Q: Which surface of this target, the BRCT domain of a Roiseflexus DNA ligase, does the antibody Fv cover?

A: It covers one face of a helix, the neighbouring strands and loops, and part of the C-terminal tail, a mix of hydrophobic and acidic patches. All structures and outcomes here are computed, not measured.

Q: The target sequence is: SRGNALAGKTFVITGTLPSMSREEASALITAHGGKVSGSVSKKTDYLVIGAEPGGTKFAKAQELGIPMIDEAGLLALIGSGRTADDQATPA

The starting design, numbered sequentially along each chain, is: VH: EVQLVESGGGLVQPGGSLRLSCAASGFTIRDYDMSWVRQAPGKGLEWVATIYKNIRTTYYLDSVKGRFTISRDSSKNTLYLQMNSLRAEDTAVYYCAPLKQGRFVYWGQGTLVTVSS VL: DIQMTQSPSSLSASVGDRVTITCKASQNIDEYLAWYQQKPGKAPKTLIYLASKLETGVPSRFSGSGSGTDFTLTISSLQPEDFATYFCLQVDVKSATFGQGTKVEIK

Structure prediction before any mutation:
């Protein structure tokens, strides 16, 4: 892992991630130089979406044009995983 | 100029399958969250499915879950809806539309699917 | 899931009338509601998004208000081209819900 892969970037997490808790995801982001915030704002770089996400954070991200990614997308930013492009998994 | 052209509709028997296509021009489908919305004749609008640009999970109306699959082909700039195990209540005009800031910003002309014995 | 209930289901009005249509959400959706207009045989057209923001090209006689669970679309002075069906919309990450529609007819 690269300790600065997320430097300068702010994340908001909503919902339950497939392989880690919200606390673990926050620690992972922080360990790579990122910042985790409890609410979506214009300063937010990514909303990380898990299962059963809160509607308010999603709606705010939609309003402000904040990119939304899943756990696989987060791991890809760190360089530990690969993001699928055209393939999708039914919920 | 943005254009969305839905196709692939037609008459099919209950239990049958259809694949709808939505060809887009004037924007790149891969860069947008995309949805299918349907409207039964004389009825209201009903959301069917959404595929997000950067999220692997796709989402479906409960009544179509397990029967319908939304997908896209970035090289053809086309959105798809594979519809299996069709039922009479699936009869509708189907529209594709990009989602932005909590609304569907562009709509095609729709394609009619009729499920009837 | 969130349910969206519109009222009335239909109304009759004359050109020049002030028309109000309401939409109620089954749970709080803050201001994240859109309004659509649809004429027979045509695809829907966005009027209002984020409860109160006017979509580009939509006449200023259309306005939206509300937050939380109760929302209103207002047409301040009805014009001949406004006779149509109107829908509210709420979008969530896993679903989207339209109201059942309100048909505005000429009196």
């Amino acid at each position: 892992s690269r300790g600065n892969a997320l430097a300068g970037k702010t994340f908001v997490i909503t919902g339950t991630l497939p392989s880690m808790s919200r606390e673990e995801a926050s620690a992972l982001i922080t360990a790579h130089g990122g910042k985790v915030s409890g609410s979506v704002s214009k300063k937010t770089d990514y909303l990380v979406i898990g299962a059963e996400p809160g509607g308010t954070k999603f709606a705010k991200a939609q309003e402000l044009g904040i990119p939304m990614i899943d756990e696989a997308g987060l791991l890809a930013l760190i360089g530990s995983g690969r993001t699928a492009d055209d393939q999708a998994t039914p919920a | 100029e943005v254009q969305l052209v839905e196709s692939g509709g037609g008459l099919v028997q209950p239990g049958g399958s259809l694949r709808l296509s939505c060809a887009a021009s004037g924007f790149t489908i891969r860069d947008y969250d995309m949805s299918w919305v349907r409207q039964a004749p004389g009825k209201g609008l009903e959301w069917v499915a959404t595929i997000y640009k950067n999220i692997r999970t796709t989402y479906y109306l409960d009544s179509v879950k397990g029967r319908f699959t939304i997908s896209r082909d970035s090289s053809k700039n086309t959105l798809y809806l594979q519809m299996n195990s069709l039922r009479a209540e699936d009869t509708a005009v189907y529209y594709c539309a990009p989602l932005k800031q909590g609304r569907f910003v562009y709509w095609g002309q729709g394609t009619l699917v009729t499920v009837s014995s | 899931d969130i349910q969206m209930t519109q009222s009335p289901s239909s109304l009759s009005a004359s050109v020049g009338d002030r028309v109000t249509i309401t939409c109620k959400a089954s749970q709080n959706i803050d201001e994240y509601l859109a309004w659509y207009q649809q004429k027979p045989g045509k695809a829907p057209k966005t009027l209002i998004y984020l409860a109160s923001k006017l979509e580009t090209g939509v006449p200023s006689r259309f306005s939206g208000s509300g937050s939380g669970t109760d929302f209103t679309l207002t047409i301040s002075s009805l014009q001949p081209e406004d006779f149509a069906t109107y829908f509210c919309l709420q979008v969530d990450v896993k679903s989207a819900t339209f109201g059942q529609g309100t048909k505005v007819e000429i009196k």

What happens with serine in place of light-chain Asp92?

A: This candidate ranks worse than the start. Aspartate grazes the target's Gly55 and Phe58, while serine grazes only Phe58. Elsewhere, heavy-chain Gly102 loses its backbone hydrogen bond to the target's Gln62, and heavy-chain Arg72 gains contact with the target's Asp86. The lost bond may matter, though it lies away from the edit.

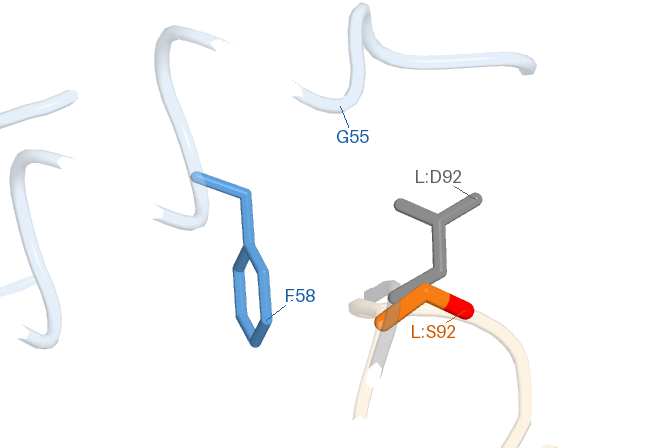
Serine (orange) in place of light-chain Asp92 (gray), with the target's Gly55 and Phe58 in blue. The close-ups each come from a single predicted structure, whose polar contacts are dashed; some don't hold up in repeat predictions, and the text doesn't count them.

Q: And glycine in place of heavy-chain Ile55?

A: That brings a large predicted loss. Isoleucine rests against the target's strand residues Ile49 and Ile69, and with glycine no reliable binding arrangement emerges. Removing the side chain probably empties a hydrophobic contact and loosens the CDR-H2 loop.

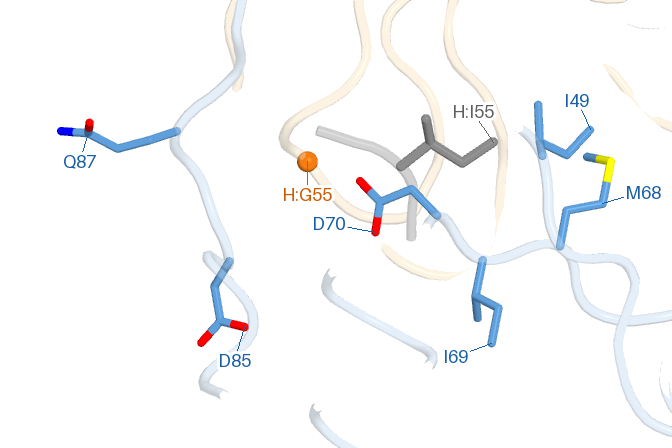
Glycine in place of heavy-chain Ile55, overlaid on the earlier pose near the target's Ile49 and Ile69.

Q: How does phenylalanine in place of heavy-chain Tyr52 fare?

A: It ranks far worse. Tyrosine lies against the target's Phe58 and Met68, and this candidate cannot be placed with confidence. Phenylalanine keeps the ring and lacks only the hydroxyl, so that group seems to matter, although the contacts do not show why.

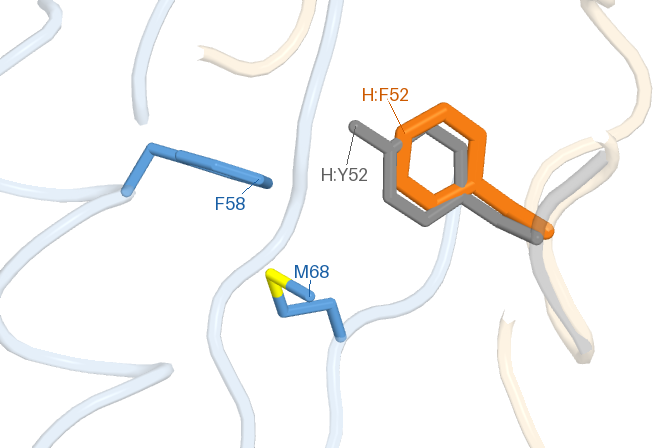
Phenylalanine in place of heavy-chain Tyr52, beside the target's Phe58 and Met68.

Q: What about tyrosine in place of heavy-chain Arg30, together with methionine in place of light-chain Val93?

A: The pair ranks better and becomes the running best. Arg30's salt bridge to the target's Asp85 disappears, and tyrosine finds no lasting partner. Methionine meets the same target residues as valine, Ile49, Pro53 and Phe58, and its longer, flexible chain may fit them more snugly. Heavy-chain Arg56 loses contact with the target's Ala72, and heavy-chain Gly102 its bond to Gln62. This candidate alone cannot say which edit helps.

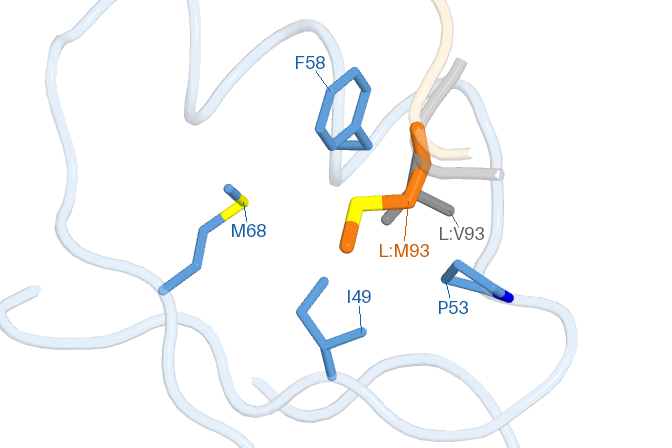
Methionine in place of light-chain Val93, with the target's Ile49, Pro53, Phe58 and Met68.

Q: What does histidine in place of heavy-chain Asn54 do?

A: It ranks far below the running best. Asparagine sits against the target's Ile69, and its backbone hydrogen-bonds to that of Asp70. With histidine the docking is uncertain, perhaps because the bulkier ring disturbs this close approach between backbones.

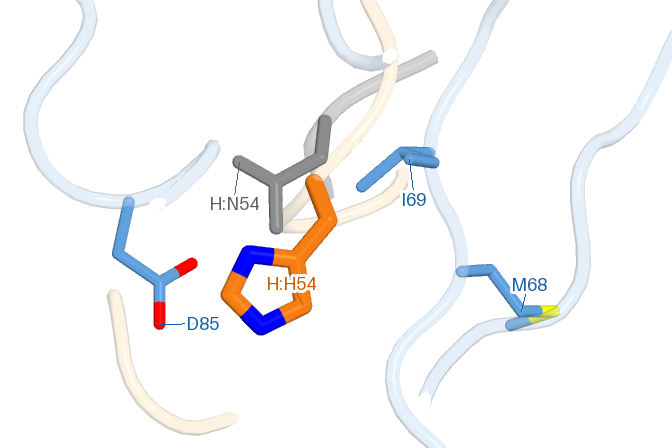
Histidine in place of heavy-chain Asn54, near the target's Met68 and Ile69.

Q: And lysine in place of heavy-chain Tyr52?

A: The predicted loss is large, with no dependable pose. Lysine removes the ring from the target's Phe58 and Met68 and brings a charge to a hydrophobic patch. Given the phenylalanine result, the position appears to need the whole tyrosine.

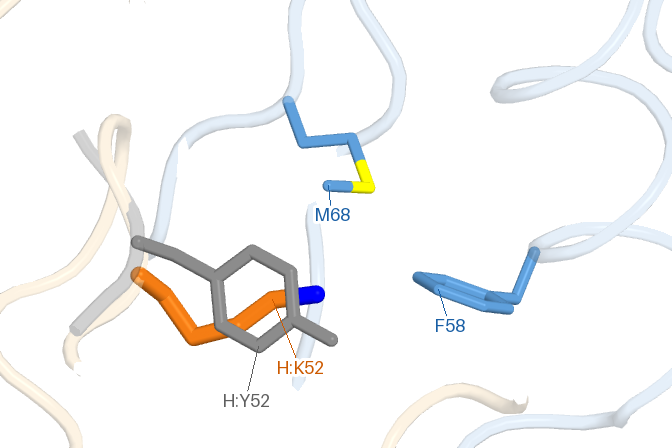
Lysine in place of heavy-chain Tyr52, overlaid on the earlier pose by the target's Phe58 and Met68.

Q: How about aspartate in place of light-chain Tyr32?

A: This one ranks far worse. Tyrosine covers Ala59 and Glu63 on the target's helix and hydrogen-bonds to Glu63. Aspartate leaves the complex without a trustworthy arrangement, plausibly because it gives up the ring and points a negative charge at the glutamate.

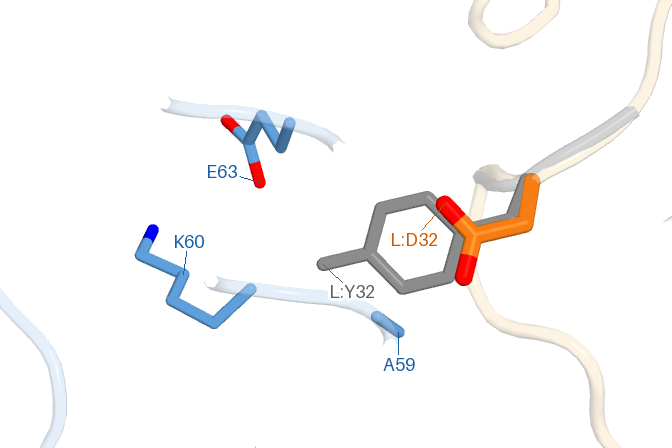
Aspartate in place of light-chain Tyr32, overlaid on the earlier pose near the target's Ala59, Lys60 and Glu63.

Q: What comes of asparagine in place of heavy-chain Leu99, plus glutamate in place of light-chain Met93?

A: Together they give a large predicted loss. Leucine only brushes the target's Gln62, whereas methionine nestles against Ile49, Pro53 and Phe58. The candidate has no reliable pose. Burying a charge in that hydrophobic patch is a plausible cause, but the two edits are not separated.

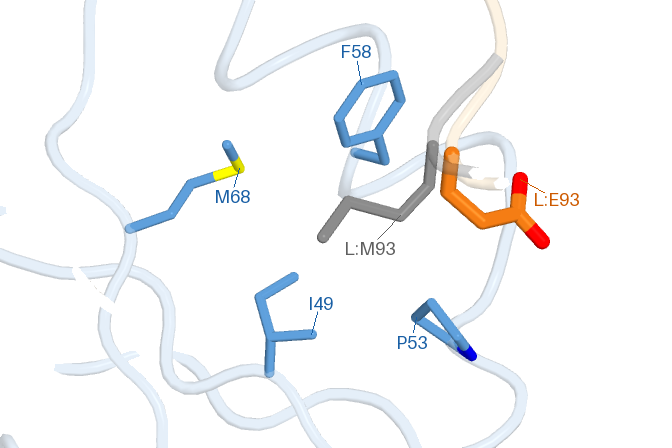
Glutamate in place of light-chain Met93, overlaid on the earlier pose with the target's Ile49, Pro53 and Phe58.

Q: And lysine in place of light-chain Tyr32?

A: It also ranks far worse. Lysine could in principle pair with the target's Glu63, yet no convincing complex forms in the prediction. Since both charges fare badly, tyrosine's shape and hydrogen bonding against Ala59 and Glu63 probably count for more than charge matching.

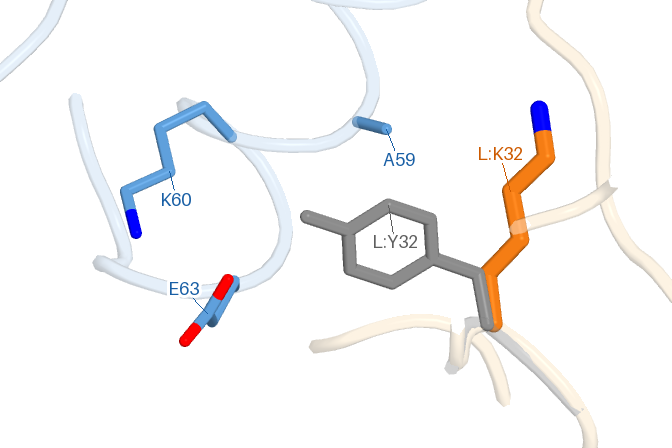
Lysine in place of light-chain Tyr32, overlaid on the earlier pose by the target's Ala59, Lys60 and Glu63.

Q: What about arginine in place of heavy-chain Tyr30, restoring the original residue?

A: That is a predicted gain, and it becomes the running best. Neither residue holds a steady target contact here and the pose shifts, so the contacts do not explain the gain. This design differs from the start only by light-chain Met93, which credits methionine with the earlier improvement.

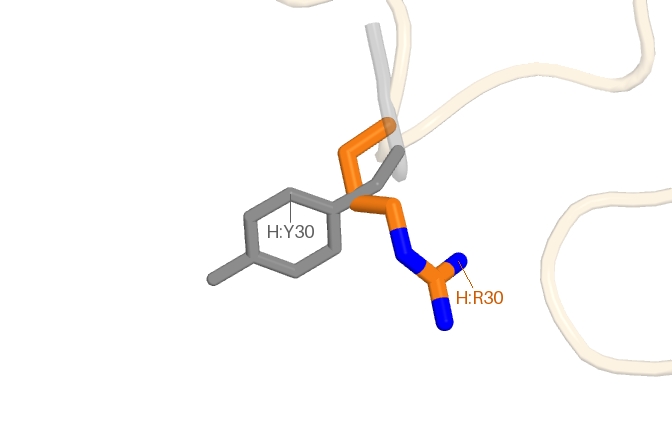
Arginine in place of heavy-chain Tyr30, with no target residue close enough to draw.

Q: How does isoleucine in place of heavy-chain Arg56 do?

A: It ranks worse. The backbone hydrogen bond to the target's Asp70 survives, and isoleucine adds contact with Gln87 and Ala88 and a backbone bond to Thr89 in the tail. Heavy-chain Gly102 also regains its bond to the target's Gln62. More contacts thus need not mean a better design; losing a positive charge near an acidic surface may outweigh them.

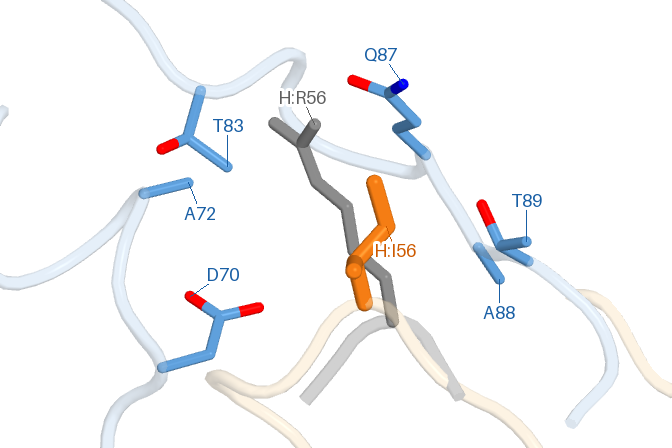
Isoleucine in place of heavy-chain Arg56, with the target's Asp70, Gln87, Ala88 and Thr89.

Q: And threonine in place of light-chain Val91, with proline in place of light-chain Met93?

A: The candidate ranks far worse, and its placement is uncertain. In the running best, valine lightly touches the target's Phe58, and methionine lies against Ile49, Pro53 and Phe58. Threonine adds polarity and proline constrains the CDR-L3 backbone, so either could be responsible.

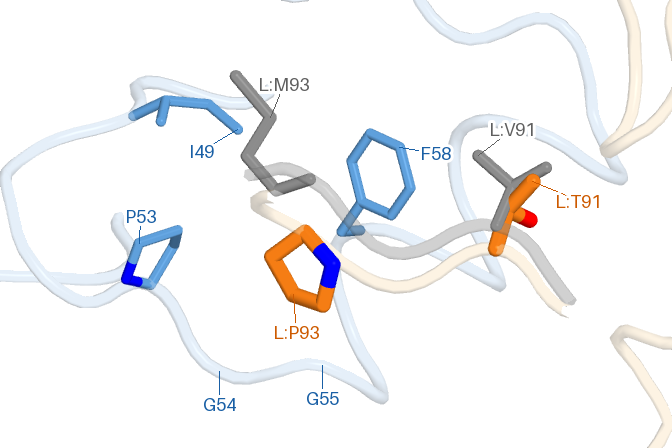
Threonine and proline in place of light-chain Val91 and Met93, overlaid on the earlier pose near the target's Ile49, Pro53 and Phe58.

Q: What about glutamate in place of heavy-chain Asp33, with phenylalanine in place of light-chain Tyr32?

A: The result is a large predicted loss, with no settled pose. Aspartate skims the target's Gln62 and Met68, where the longer glutamate might crowd. Phenylalanine lacks the hydroxyl with which tyrosine can bond to the target's Glu63. Neither edit can be singled out.

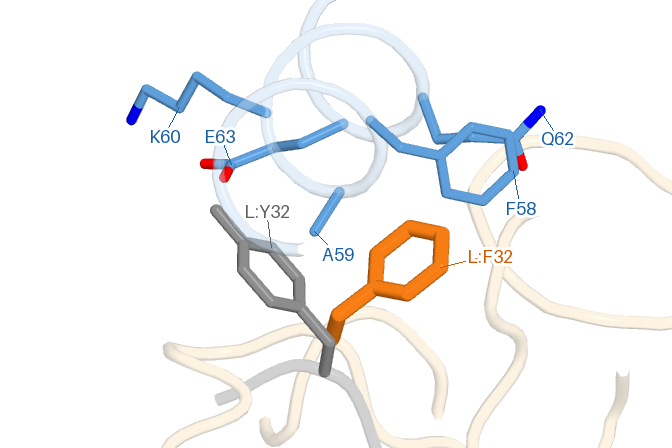
Phenylalanine in place of light-chain Tyr32, near the target's Ala59, Gln62 and Glu63.

Q: And proline in place of light-chain Met93 on its own?

A: It ranks far worse, again without a reliable pose. Proline probably bends the loop and cannot cover the target's Ile49, Pro53 and Phe58 as methionine does. It is enough to account for the loss in the pairing with threonine, whose own effect stays unknown.

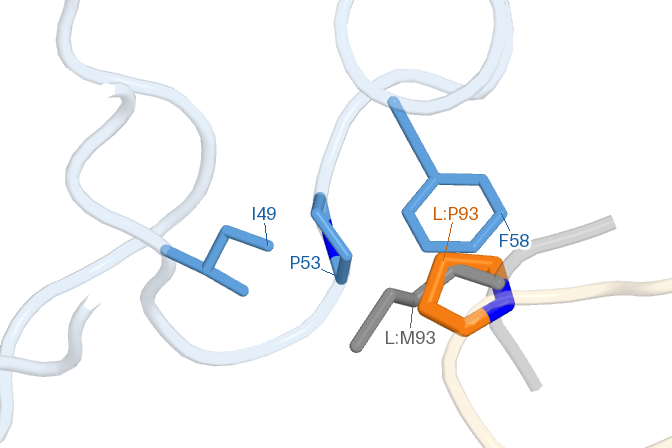
Proline in place of light-chain Met93, with the target's Ile49, Pro53 and Phe58.

Q: How does serine in place of light-chain Asp92 fare on the present running best?

A: The ranking is essentially unchanged, so aspartate stays. As before, serine keeps a glancing contact with the target's Phe58 and drops the one with Gly55. This time heavy-chain Gly102 gains its bond to the target's Gln62 instead of losing it, suggesting that the edit's effect depends on the surrounding design.

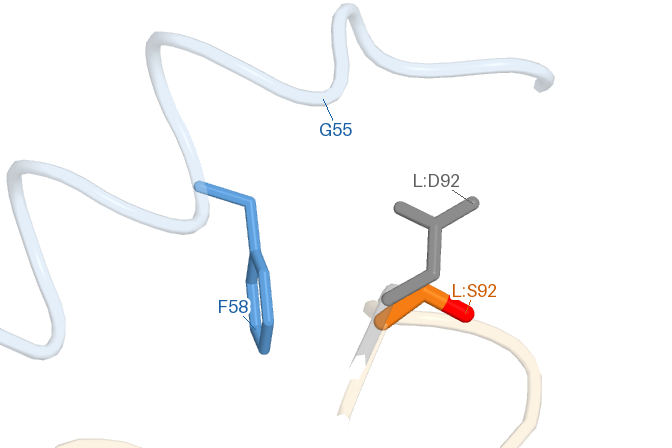
Serine in place of light-chain Asp92, beside the target's Gly55 and Phe58.

Q: What does asparagine in place of heavy-chain Gly102 do?

A: It ranks better and is carried forward. Glycine hardly reaches the target's Gln62. Asparagine bonds to Gln62 through its own backbone and also hydrogen-bonds to the backbone of Ala59 and Glu63. Heavy-chain Asp33 gains a hydrogen bond to Gln62 and heavy-chain Leu99 settles against it, while heavy-chain Gln101 loses its packing against Glu63. The small amide appears to fasten CDR-H3 to the helix.

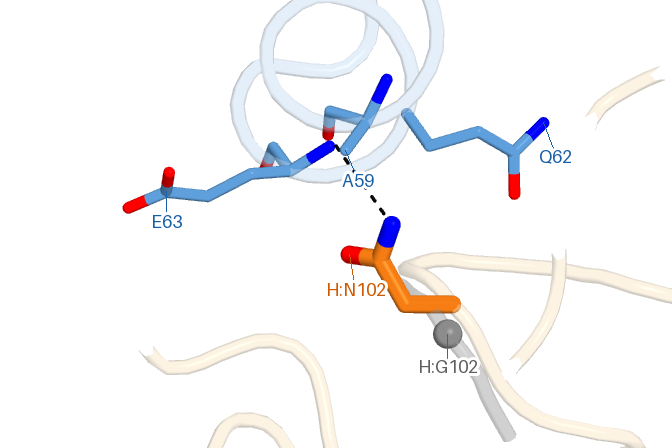
Asparagine in place of heavy-chain Gly102, with the target's Ala59, Gln62 and Glu63.

Q: And valine in place of light-chain Tyr32?

A: That gives a large predicted loss. Valine still touches the target's Ala59, but tyrosine's packing and hydrogen bond with Glu63 are gone, as is the bond from heavy-chain Asn102 to Glu63's backbone. A small hydrophobic residue seems unable to stand in for the long aromatic one.

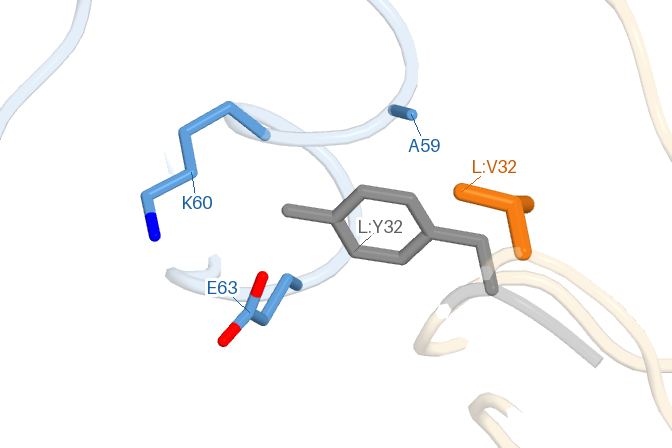
Valine in place of light-chain Tyr32, near the target's Ala59, Lys60 and Glu63.

Q: Which design is best overall?

A: The one carrying light-chain Met93 and heavy-chain Asn102, which ranks far better than the start and has a confidently predicted interface. Its sequence is: VH: EVQLVESGGGLVQPGGSLRLSCAASGFTIRDYDMSWVRQAPGKGLEWVATIYKNIRTTYYLDSVKGRFTISRDSSKNTLYLQMNSLRAEDTAVYYCAPLKQNRFVYWGQGTLVTVSS VL: DIQMTQSPSSLSASVGDRVTITCKASQNIDEYLAWYQQKPGKAPKTLIYLASKLETGVPSRFSGSGSGTDFTLTISSLQPEDFATYFCLQVDMKSATFGQGTKVEIK

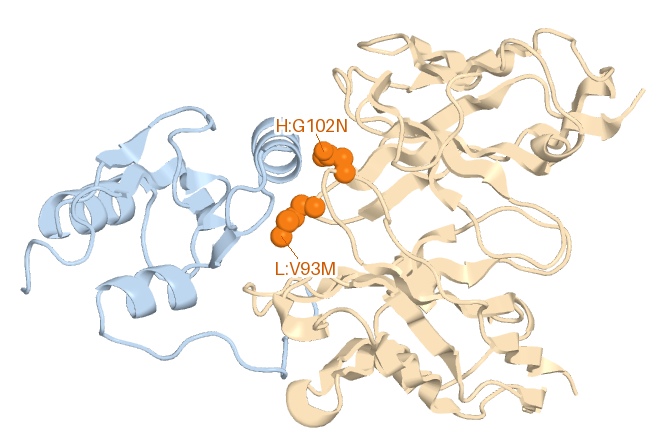
The final complex, with the target pale blue, the binder pale orange and the side chains that differ from the start as orange spheres.

Q: What does this target want from a binder?

A: The predictions favor hydrophobic cover for the target's Ile49, Pro53, Phe58, Met68 and Ile69, supplied by methionine at light-chain 93, isoleucine at heavy-chain 55 and tyrosine at heavy-chain 52. Along the helix, they favor packing and hydrogen bonds to Ala59, Gln62 and Glu63, from tyrosine at light-chain 32 and asparagine at heavy-chain 102. Near the target's Asp70, they favor the compact heavy-chain Asn54 and the positive heavy-chain Arg56. Heavy-chain Arg30 is also preferred to tyrosine, and in the final model it forms a salt bridge with the tail's Asp86, though its contacts vary between designs.

They disfavor charges at either key tyrosine, phenylalanine at heavy-chain 52, valine at light-chain 32, histidine at heavy-chain 54, glycine at heavy-chain 55 and proline at light-chain 93. Extra tail contacts alone do not ensure a predicted gain.